The surface that this minibinder covered on SixA, a phosphohistidine phosphatase from Gammaproteobacteria, was built mostly from loops and helices. One part offered a tyrosine, a valine and an arginine on a loop near the start of the chain. Another brought together a proline, a tryptophan, a lysine and a glutamate, all in helices.

Target sequence: MLIYLLRHGDAPYSGMVGERSLSAEGKNDLESVLSQHRTELSGLALVLCSPVLRARQTMTVLAETLNYQGPLLFDDALRPESSVAAVESRVGSMTEETVLLLSHQPLIGKILEYLTDRTGLGWSMTTSSLACLDVTVFSRGCAELKWLTTPEPG

Starting binder, 67 residues: QTFEKIYSDGWYELYINVEEIIGEDGKIKYRLTSRAYSVNLKRFVWNDTVIIDNPADAKAVAIDKWQ

Co-folded model of the target and the binder:
């Protein structure tokens, strides 16, 4: 099973508490990162997305960039305060060949570190970053990091 | 400076400090400093500093920016 991990795009603090929205830079970075893997992602079977606004806005950019028309499910297991155990419960028995998980720090970094057993690797997941994991089973150290793409300045 | 732990989950602990400052216009503002400690790495792995108007928002702002 291939699992793609996508962190939402840049969503700056607005000066008040509330749901943050993607910046123009965040949208451009997402388009760039997704376009680099367009051919591979054309076979994507399912997207699981956090219901948080900045993740939903990232999903809109993904769908437009890739012309994605496949299944999309919103799930609380992908909220930033969720756990690796909750994600395992949601994904660990899936039979889809490819799944994209659209989520946030710190959760997305925990998933990456857990599946690869590479302490500290999760901090490589900056906004708009996309990782591809070849997952044998959803368990500690049972996945290989195939690649990780981060947005480049300018 | 005194830091308060406001979040813990076995992977990370989030700490904040709020310091009152006076802007050039004489208005009171607050410097919110946030740090995340990695239990597995046994070191701080993230920090942030932001100016806020209301110290009562400090915990919510720190958690929001952490995520």
């Amino acid at each position: 099973m291939l699992i793609y991990l996508l962190r939402h795009g840049d969503a700056p603090y607005s000066g008040m508490v509330g749901e943050r929205s993607l910046s123009a830079e965040g949208k451009n970075d997402l388009e760039s990162v997704l376009s680099q893997h367009r051919t591979e992602l054309s076979g994507l079977a399912l997207v699981l997305c956090s219901p948080v606004l900045r993740a939903r806005q990232t999903m809109t950019v993904l769908a437009e960039t890739l012309n994605y028309q496949g299944p999309l499910l919103f799930d609380d297991a992908l909220r930033p305060e969720s756990s690796v155990a909750a994600v395992e419960s949601r994904v660990g028995s899936m039979t889809e060949e490819t799944v994209l998980l659209l989520s946030h720090q710190p959760l997305i970094g925990k998933i990456l570190e857990y599946l690869t057993d590479r302490t500290g690797l999760g901090w490589s997941m900056t906004t708009s970053s996309l990782a591809c994991l070849d997952v044998t089973v959803f368990s500690r150290g049972c996945a290989e990091l195939k690649w990780l793409t981060t947005p480049e300045p300018g | 400076q005194t830091f308060e732990k406001i979040y813990s989950d076995g992977w990370y602990e989030l700490y904040i400090n709020v310091e009152e400052i006076i802007g050039e216009d004489g208005k009171i503002k607050y410097r919110l400093t946030s740090r995340a400690y990695s239990v597995n790495l046994k070191r701080f792995v993230w920090n942030d500093t932001v100016i806020i108007d209301n110290p009562a928002d400090a915990k919510a702002v720190a958690i929001d920016k952490w995520q």

Every structure and every effect on binding described here came from computation, and none was measured. Each step made one or more substitutions in the parent, meaning the best binder design up to that point, and compared the variant with it.

## Step 1: V61A

Val61, in the binder's helix, rested against the target's Tyr13. Shortening it to alanine left the design about as likely to bind, by the model, and the parent was kept. Ala61 still reached Tyr13, which suggested that the extra methyl groups of valine added little.

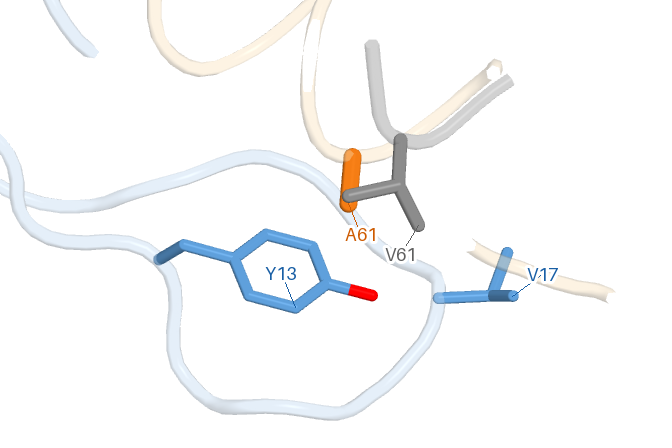
V61A beside the target's Tyr13 and Val17, with the old side chain in gray, the new one in orange and target residues in blue. Each close-up shows one of several predicted models, with close polar atoms joined by dashes; the description keeps to bonds found in a majority of the models.

## Step 2: Q67N

The binder's last residue, Gln67, lay against the target's Pro80. With asparagine there, the modelled likelihood of binding hardly moved, so glutamine stayed. Asn67 also touched Pro80, and an amide one methylene shorter apparently served as well.

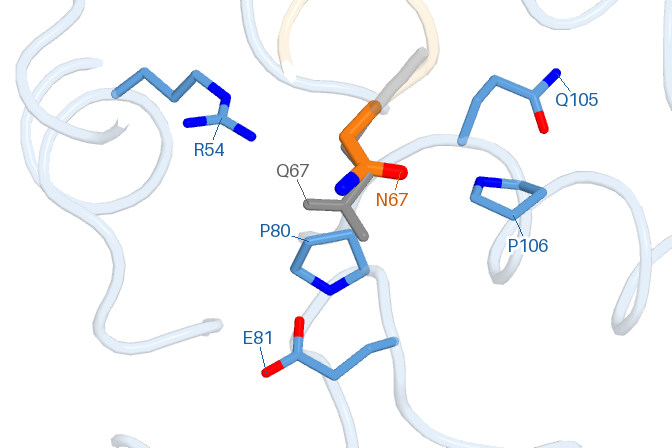
Q67N among the target's Arg54, Pro80, Glu81, Gln105 and Pro106.

## Step 3: W11E

From a binder loop, Trp11 leaned on the target's Lys110 and Glu113. The model rated the glutamate variant less likely to bind, and it was dropped. Glu11 kept contact with Lys110 but lost Glu113. A broad indole ring probably covered the aliphatic stems of these residues better, and the new negative charge may also have been repelled by Glu113.

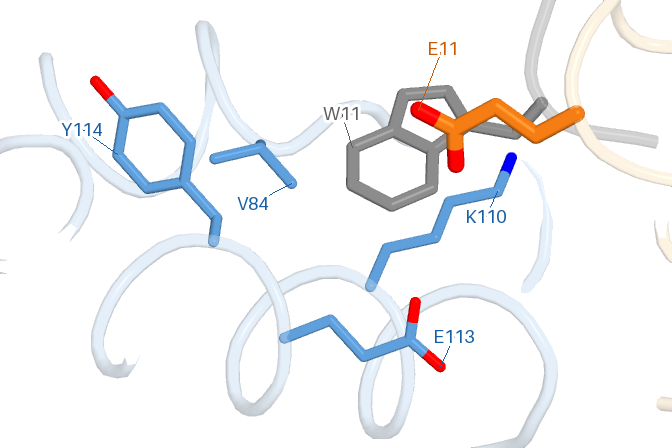
W11E with the target's Val84, Lys110, Glu113 and Tyr114.

## Step 4: D64E

Asp64, in the binder's helix, held the target's Arg20 through packing, a salt bridge and a backbone hydrogen bond. Lengthening it to glutamate made no clear difference to predicted binding, and the parent stood. Glu64 reproduced all these interactions, so the flexible arginine seemed to accept an acid of either length.

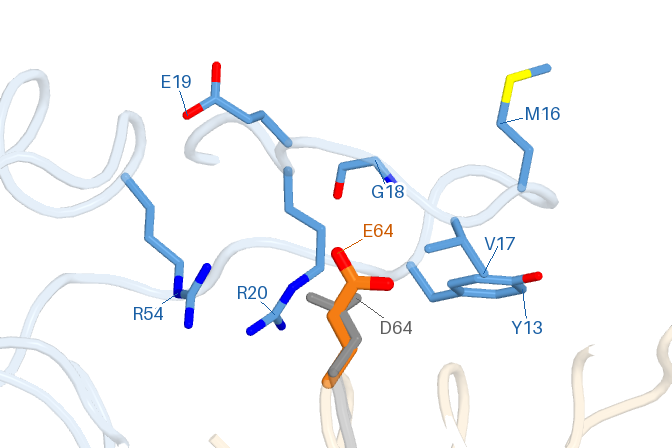
D64E near the target's Tyr13, Val17, Gly18, Arg20 and Arg54.

## Step 5: V45F/W66T

Val45, on the binder's fourth strand, touched the target's Trp123, while Trp66 in the binder's helix touched both Pro106 and Trp123. With phenylalanine at 45 and threonine at 66, the design was less likely to bind, by the model, and neither substitution was kept.

Phe45 still met Trp123, but Thr66 only grazed the target's Arg7 and Gln105. The binder's Trp11 gained contact with the target's Pro106 and Gly109 and a hydrogen bond to Glu113. Loss of the ring at 66 was a plausible cause, although the paired change left this unproven.

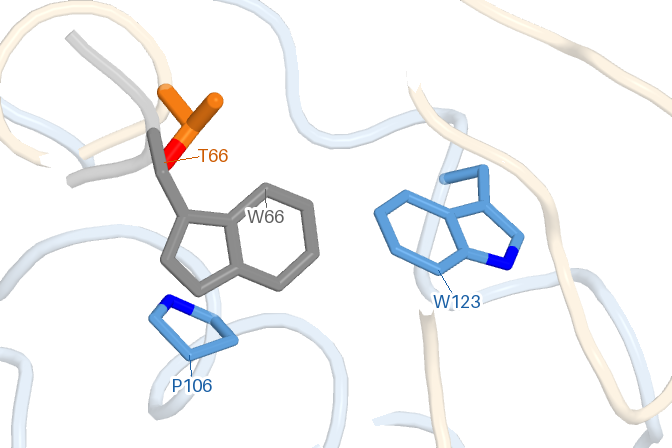
W66T beside the target's Pro106 and Trp123.

## Step 6: W66F

The binder's Trp66, lying against the target's Pro106 and Trp123, was next replaced alone by phenylalanine. The model judged this design more likely to bind, and it became the parent. Phe66 had the same partners, so the contacts did not explain the gain. A smaller, wholly nonpolar ring may simply have fitted better against the proline and the indole.

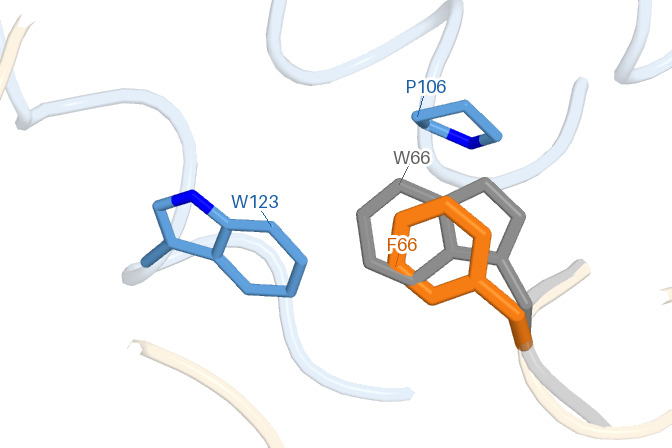
W66F beside the target's Pro106 and Trp123.

## Step 7: W11D

Aspartate took the place of the binder's Trp11, which covered the target's Lys110 and Glu113. Binding became less likely in the model, and tryptophan was retained. Asp11 touched Lys110 and formed a salt bridge with it, but no longer reached Glu113. As with glutamate, an acid seemed a poor exchange for aromatic surface. Exposed ion pairs often contribute little because water competes for both charges.

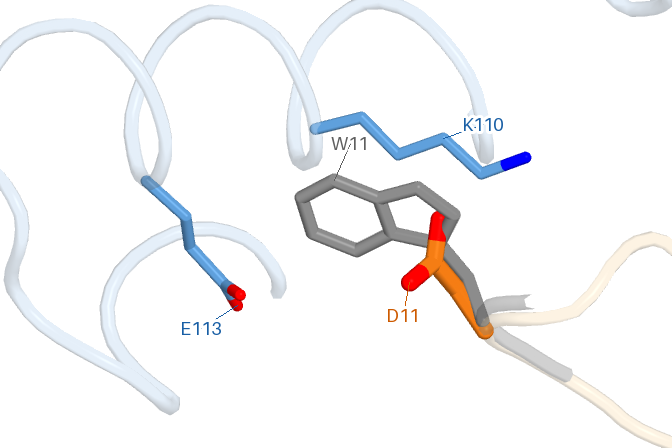
W11D with the target's Lys110 and Glu113.

## Step 8: I51T/K65Q

Ile51, on the binder's fourth strand, had no lasting contact with the target, and Lys65, in its helix, lay along the target's Tyr13. Changing them to threonine and glutamine gave a design more likely to bind, by the model, and both were carried forward.

Thr51 just brushed Tyr13, Gln65 stayed against it, and the binder's Ile52 now reached it too. That added packing may have helped, as may the removal of a positive charge near the target's Arg20. Neither substitution could be credited alone.

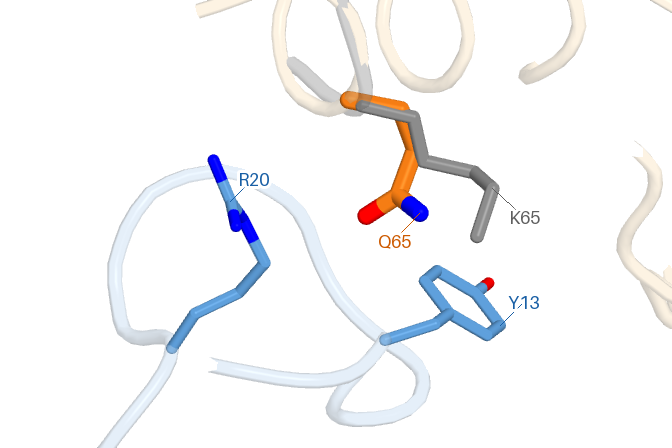
K65Q with the target's Tyr13 and Arg20.

## Step 9: Q65Y

The binder's new Gln65, in contact with the target's Tyr13, was changed to tyrosine. The variant was about as likely to bind as the parent, by the model, and was not adopted.

Tyr65 spread across the target's Pro12, Tyr13 and Arg20. The binder's Trp11 gained the same contacts as in step 5, while its Tyr12 left the target's Lys110 and its Trp46 left the target's Trp123. These gains and losses may have cancelled.

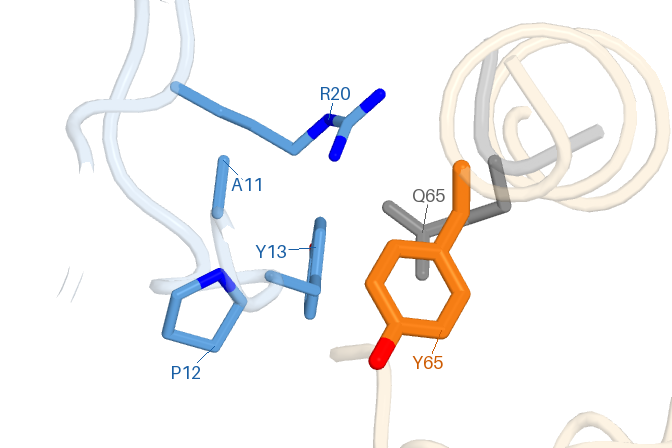
Q65Y against the target's Ala11, Pro12, Tyr13 and Arg20.

## Step 10: V61I

The binder's Val61, still beside the target's Tyr13, was enlarged to isoleucine. The prediction stayed level, and the parent remained. Ile61 touched the same tyrosine, so adding a carbon appeared to matter as little as trimming the side chain had.

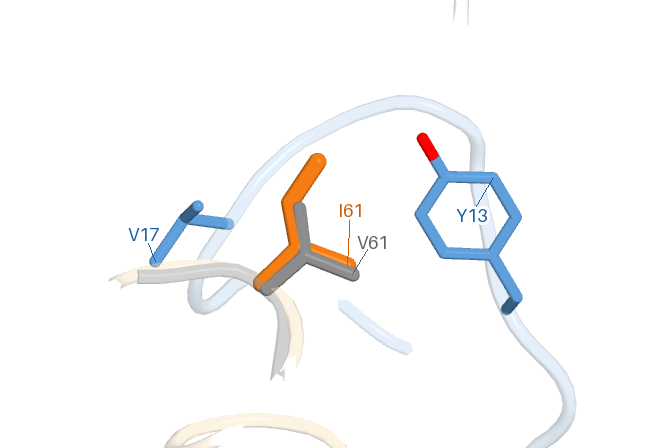
V61I beside the target's Tyr13 and Val17.

## Step 11: D64A

In this parent, the binder's Asp64 touched the target's Val17, hydrogen-bonded to the backbone of Gly18, and kept its salt bridge and backbone hydrogen bond with Arg20. Alanine made the design less likely to bind, by the model, and was rejected.

Ala64 touched Tyr13 and Arg20 and preserved the backbone bond to Arg20, but the carboxylate's interactions vanished and the binder shifted. Its Asp57 and Ala60 met the target's Tyr13, and its Tyr12 hydrogen-bonded to Glu113. Meanwhile its Trp11, Leu41 and Val50 lost the target's Glu113, Gly120 and Tyr13, respectively. Since glutamate had been tolerated, a negative charge here probably helped hold the binder in place.

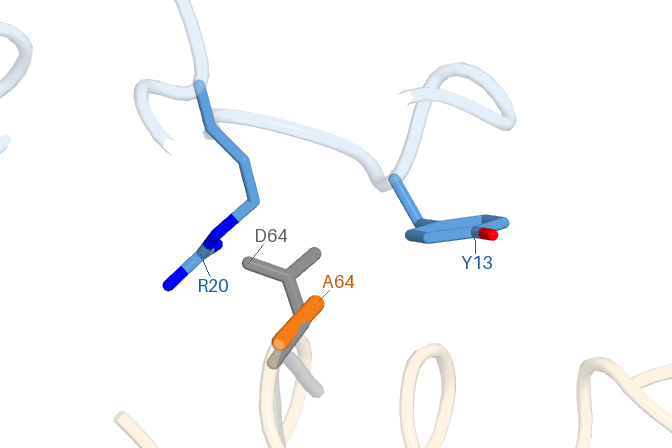
D64A with the target's Tyr13 and Arg20, the old binder superimposed on the new pose.

## Step 12: I52V/Q65V

Ile52 on the binder's fourth strand and Gln65 in its helix both bordered the target's Tyr13, and both became valine. The model found binding about equally likely, so the parent was unchanged. Each valine maintained contact with Tyr13, suggesting that compact nonpolar side chains were enough to sit against the ring.

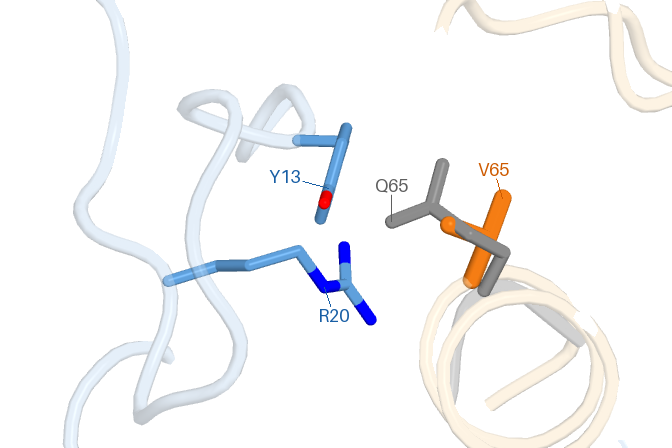
Q65V with the target's Tyr13 and Arg20.

## Step 13: V61W

A much larger residue, tryptophan, replaced the binder's Val61 next to the target's Tyr13. The design came out neither more nor less likely to bind in the model, and valine stayed.

Trp61 still touched Tyr13. The contacts of the binder's Trp11, Tyr12 and Trp46 changed as in step 9, and its Gln67 lost a backbone hydrogen bond to the target's Arg54. Tolerance of everything from alanine to tryptophan implied that position 61 lay at a roomy edge of the interface.

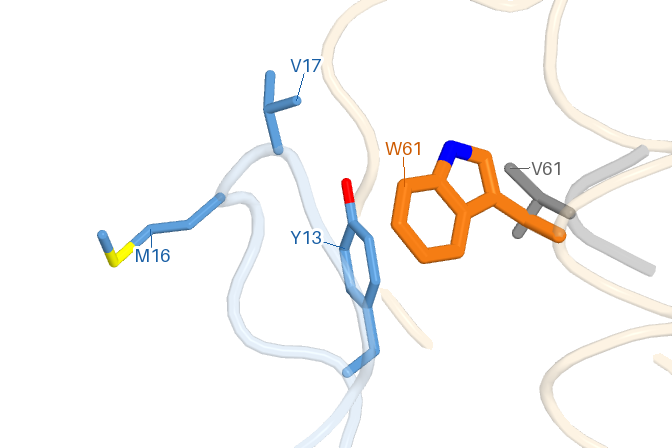
V61W near the target's Tyr13, Met16 and Val17.

## Step 14: T51V/Q65Y

The binder's Thr51 skimmed the target's Tyr13, and its Gln65 rested on that ring. Valine at 51 with tyrosine at 65 left the predicted likelihood of binding much the same, and the pair was set aside. Val51 remained marginal, while Tyr65 and the other contacts behaved as in step 9. The resemblance suggested that the threonine hydroxyl was dispensable, at least alongside Tyr65.

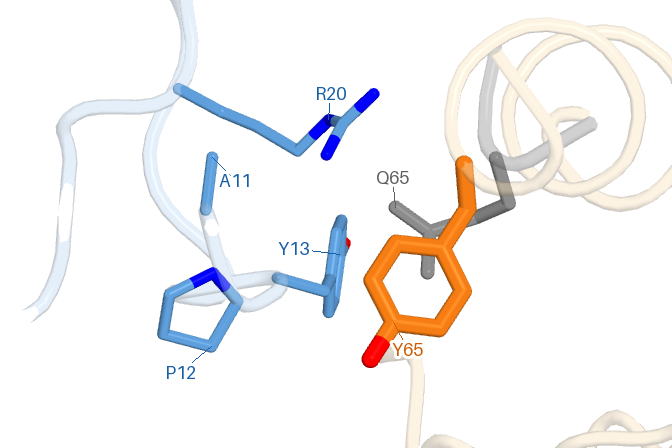
Q65Y among the target's Ala11, Pro12, Tyr13 and Arg20.

## Step 15: D9Y

Asp9, in a binder loop, formed a salt bridge with the target's Lys110. By the model, the tyrosine variant was less likely to bind, so aspartate was kept. Tyr9 scarcely reached the lysine. The rearrangement around the binder's Trp11 recurred, but it had also accompanied neutral steps, which made the lost charge pair the likelier cause.

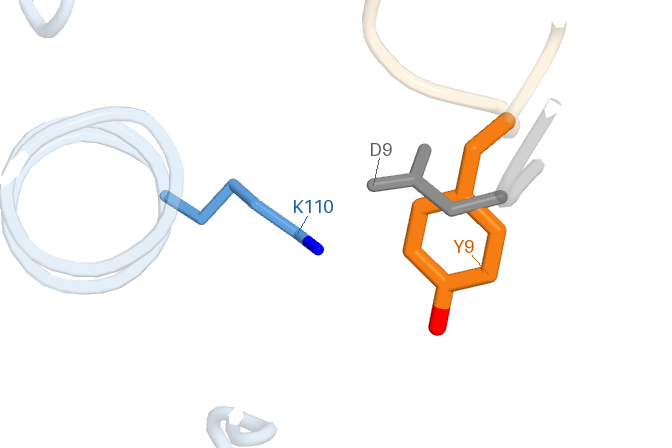
D9Y beside the target's Lys110.

## Step 16: I52W/F66Y

The binder's Ile52 sat against the target's Tyr13, and its Phe66 against the target's Pro106 and Trp123. With tryptophan at 52 and tyrosine at 66, the design was far less likely to bind, by the model, and was discarded. Both new residues kept the old partners, leaving the drop unexplained by contacts. Crowding at 52, a poorly accommodated hydroxyl at 66, or both could have been responsible.

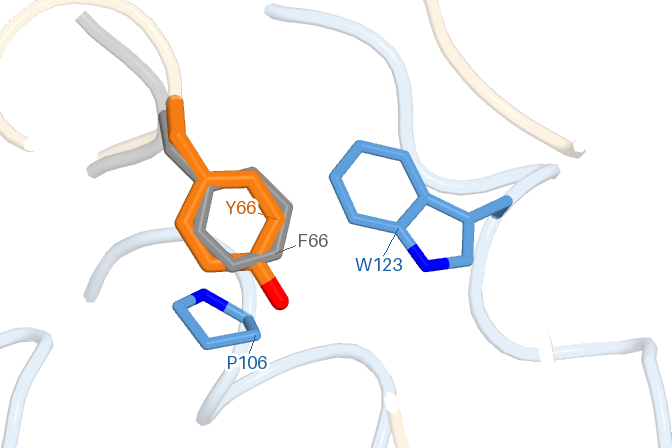
F66Y with the target's Pro106 and Trp123.

## Step 17: Y12S

Tyr12, on the binder's second strand, touched the target's Pro106, Lys110 and Trp123 and hydrogen-bonded to that tryptophan. Cutting it back to serine made binding more likely in the model, and this variant became the parent.

Ser12 touched only Trp123, with which the binder's Trp46 lost contact. However, the binder's Trp11 settled onto the target's Pro106 and Gly109, and its Asp9 added packing against Lys110. The small side chain may have let its neighbors seat better, although similar Trp11 contacts had appeared earlier without a net benefit.

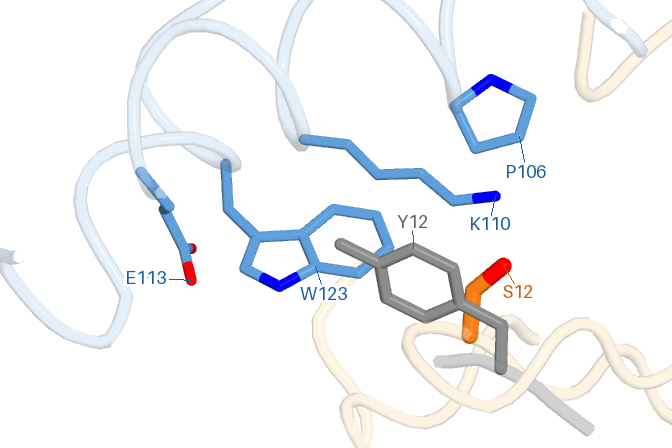
Y12S among the target's Pro106, Lys110, Glu113 and Trp123.

## Step 18: I52N

The binder's Ile52, against the target's Tyr13, was exchanged for asparagine, similar in size but polar. The model made this design far less likely to bind, and isoleucine stayed. The variant could not be placed reliably on the target, so no new contacts could be assigned. Asparagine may have spoiled the nonpolar surface facing Tyr13 or destabilized the binder's strand.

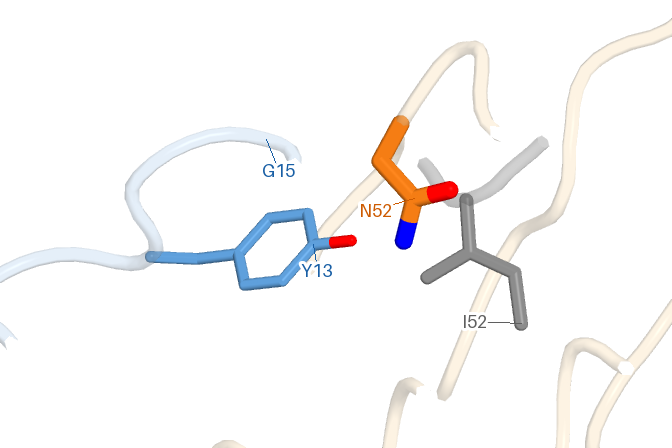
I52N near the target's Tyr13 and Gly15, the variant superimposed on the parent's pose.

## Step 19: Q65Y/F66Y

The binder's Gln65 now lay on the target's Tyr13 and hydrogen-bonded to its backbone and to Arg20, while Phe66 still met the target's Pro106 and Trp123. Tyrosine at both positions left the design less likely to bind, by the model, and the parent was retained.

Tyr65 touched the target's Pro12 and Arg20 but lost Tyr13 and the hydrogen bonds. Tyr66 kept its partners, and the binder's Ala36 reached Trp123. The earlier neutrality of Q65Y cast suspicion on the hydroxyl at 66, but glutamine had more to lose in this parent, so either substitution could have contributed.

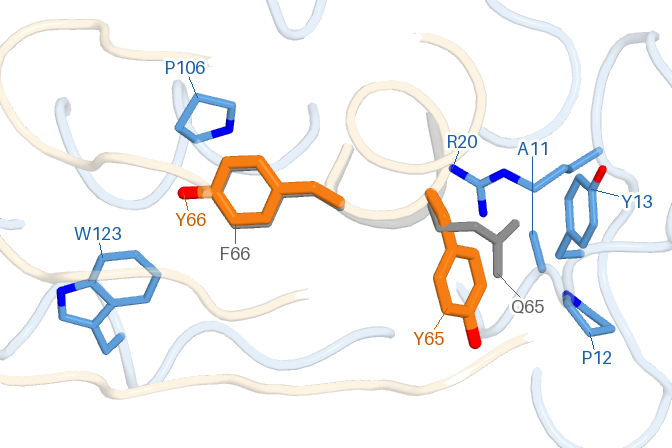
Q65Y/F66Y with the target's Pro12, Tyr13, Arg20, Pro106 and Trp123.

## The design and its interface

The best design was the parent from step 17, carrying Y12S/I51T/K65Q/W66F. By the model, it was far more likely to bind than the starting binder, and its interface was predicted with confidence.

Final sequence: QTFEKIYSDGWSELYINVEEIIGEDGKIKYRLTSRAYSVNLKRFVWNDTVTIDNPADAKAVAIDQFQ

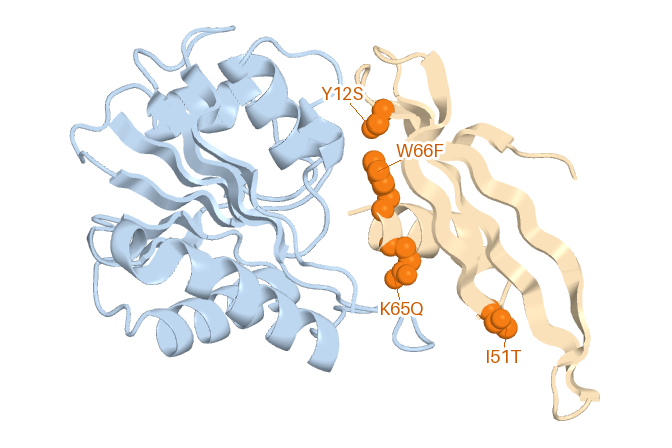
The whole final complex, with the target in pale blue, the binder in pale orange and side chains that differ from the start as orange spheres.

Over the target's Pro106, Lys110, Glu113 and Trp123, the predictions favored tryptophan at binder position 11, a small serine at 12 and phenylalanine at 66. Acids at 11 were disfavored. Threonine and tyrosine at 66 appeared only in poorer designs, though always with another substitution.

The predictions also favored acids at two particular binder positions: aspartate at 9, facing the target's Lys110, and aspartate or glutamate at 64, facing Arg20. In the final design Asp64 paired with the target's Arg54 as well.

Around the target's Tyr13, the model accepted varied sizes at binder position 61 and some latitude at 65, where the final glutamine supplied both packing and hydrogen bonds. At 52 it favored a medium-sized nonpolar residue such as isoleucine or valine. The changes it most disfavored were a polar asparagine at 52 and a bulky tryptophan there combined with tyrosine at 66.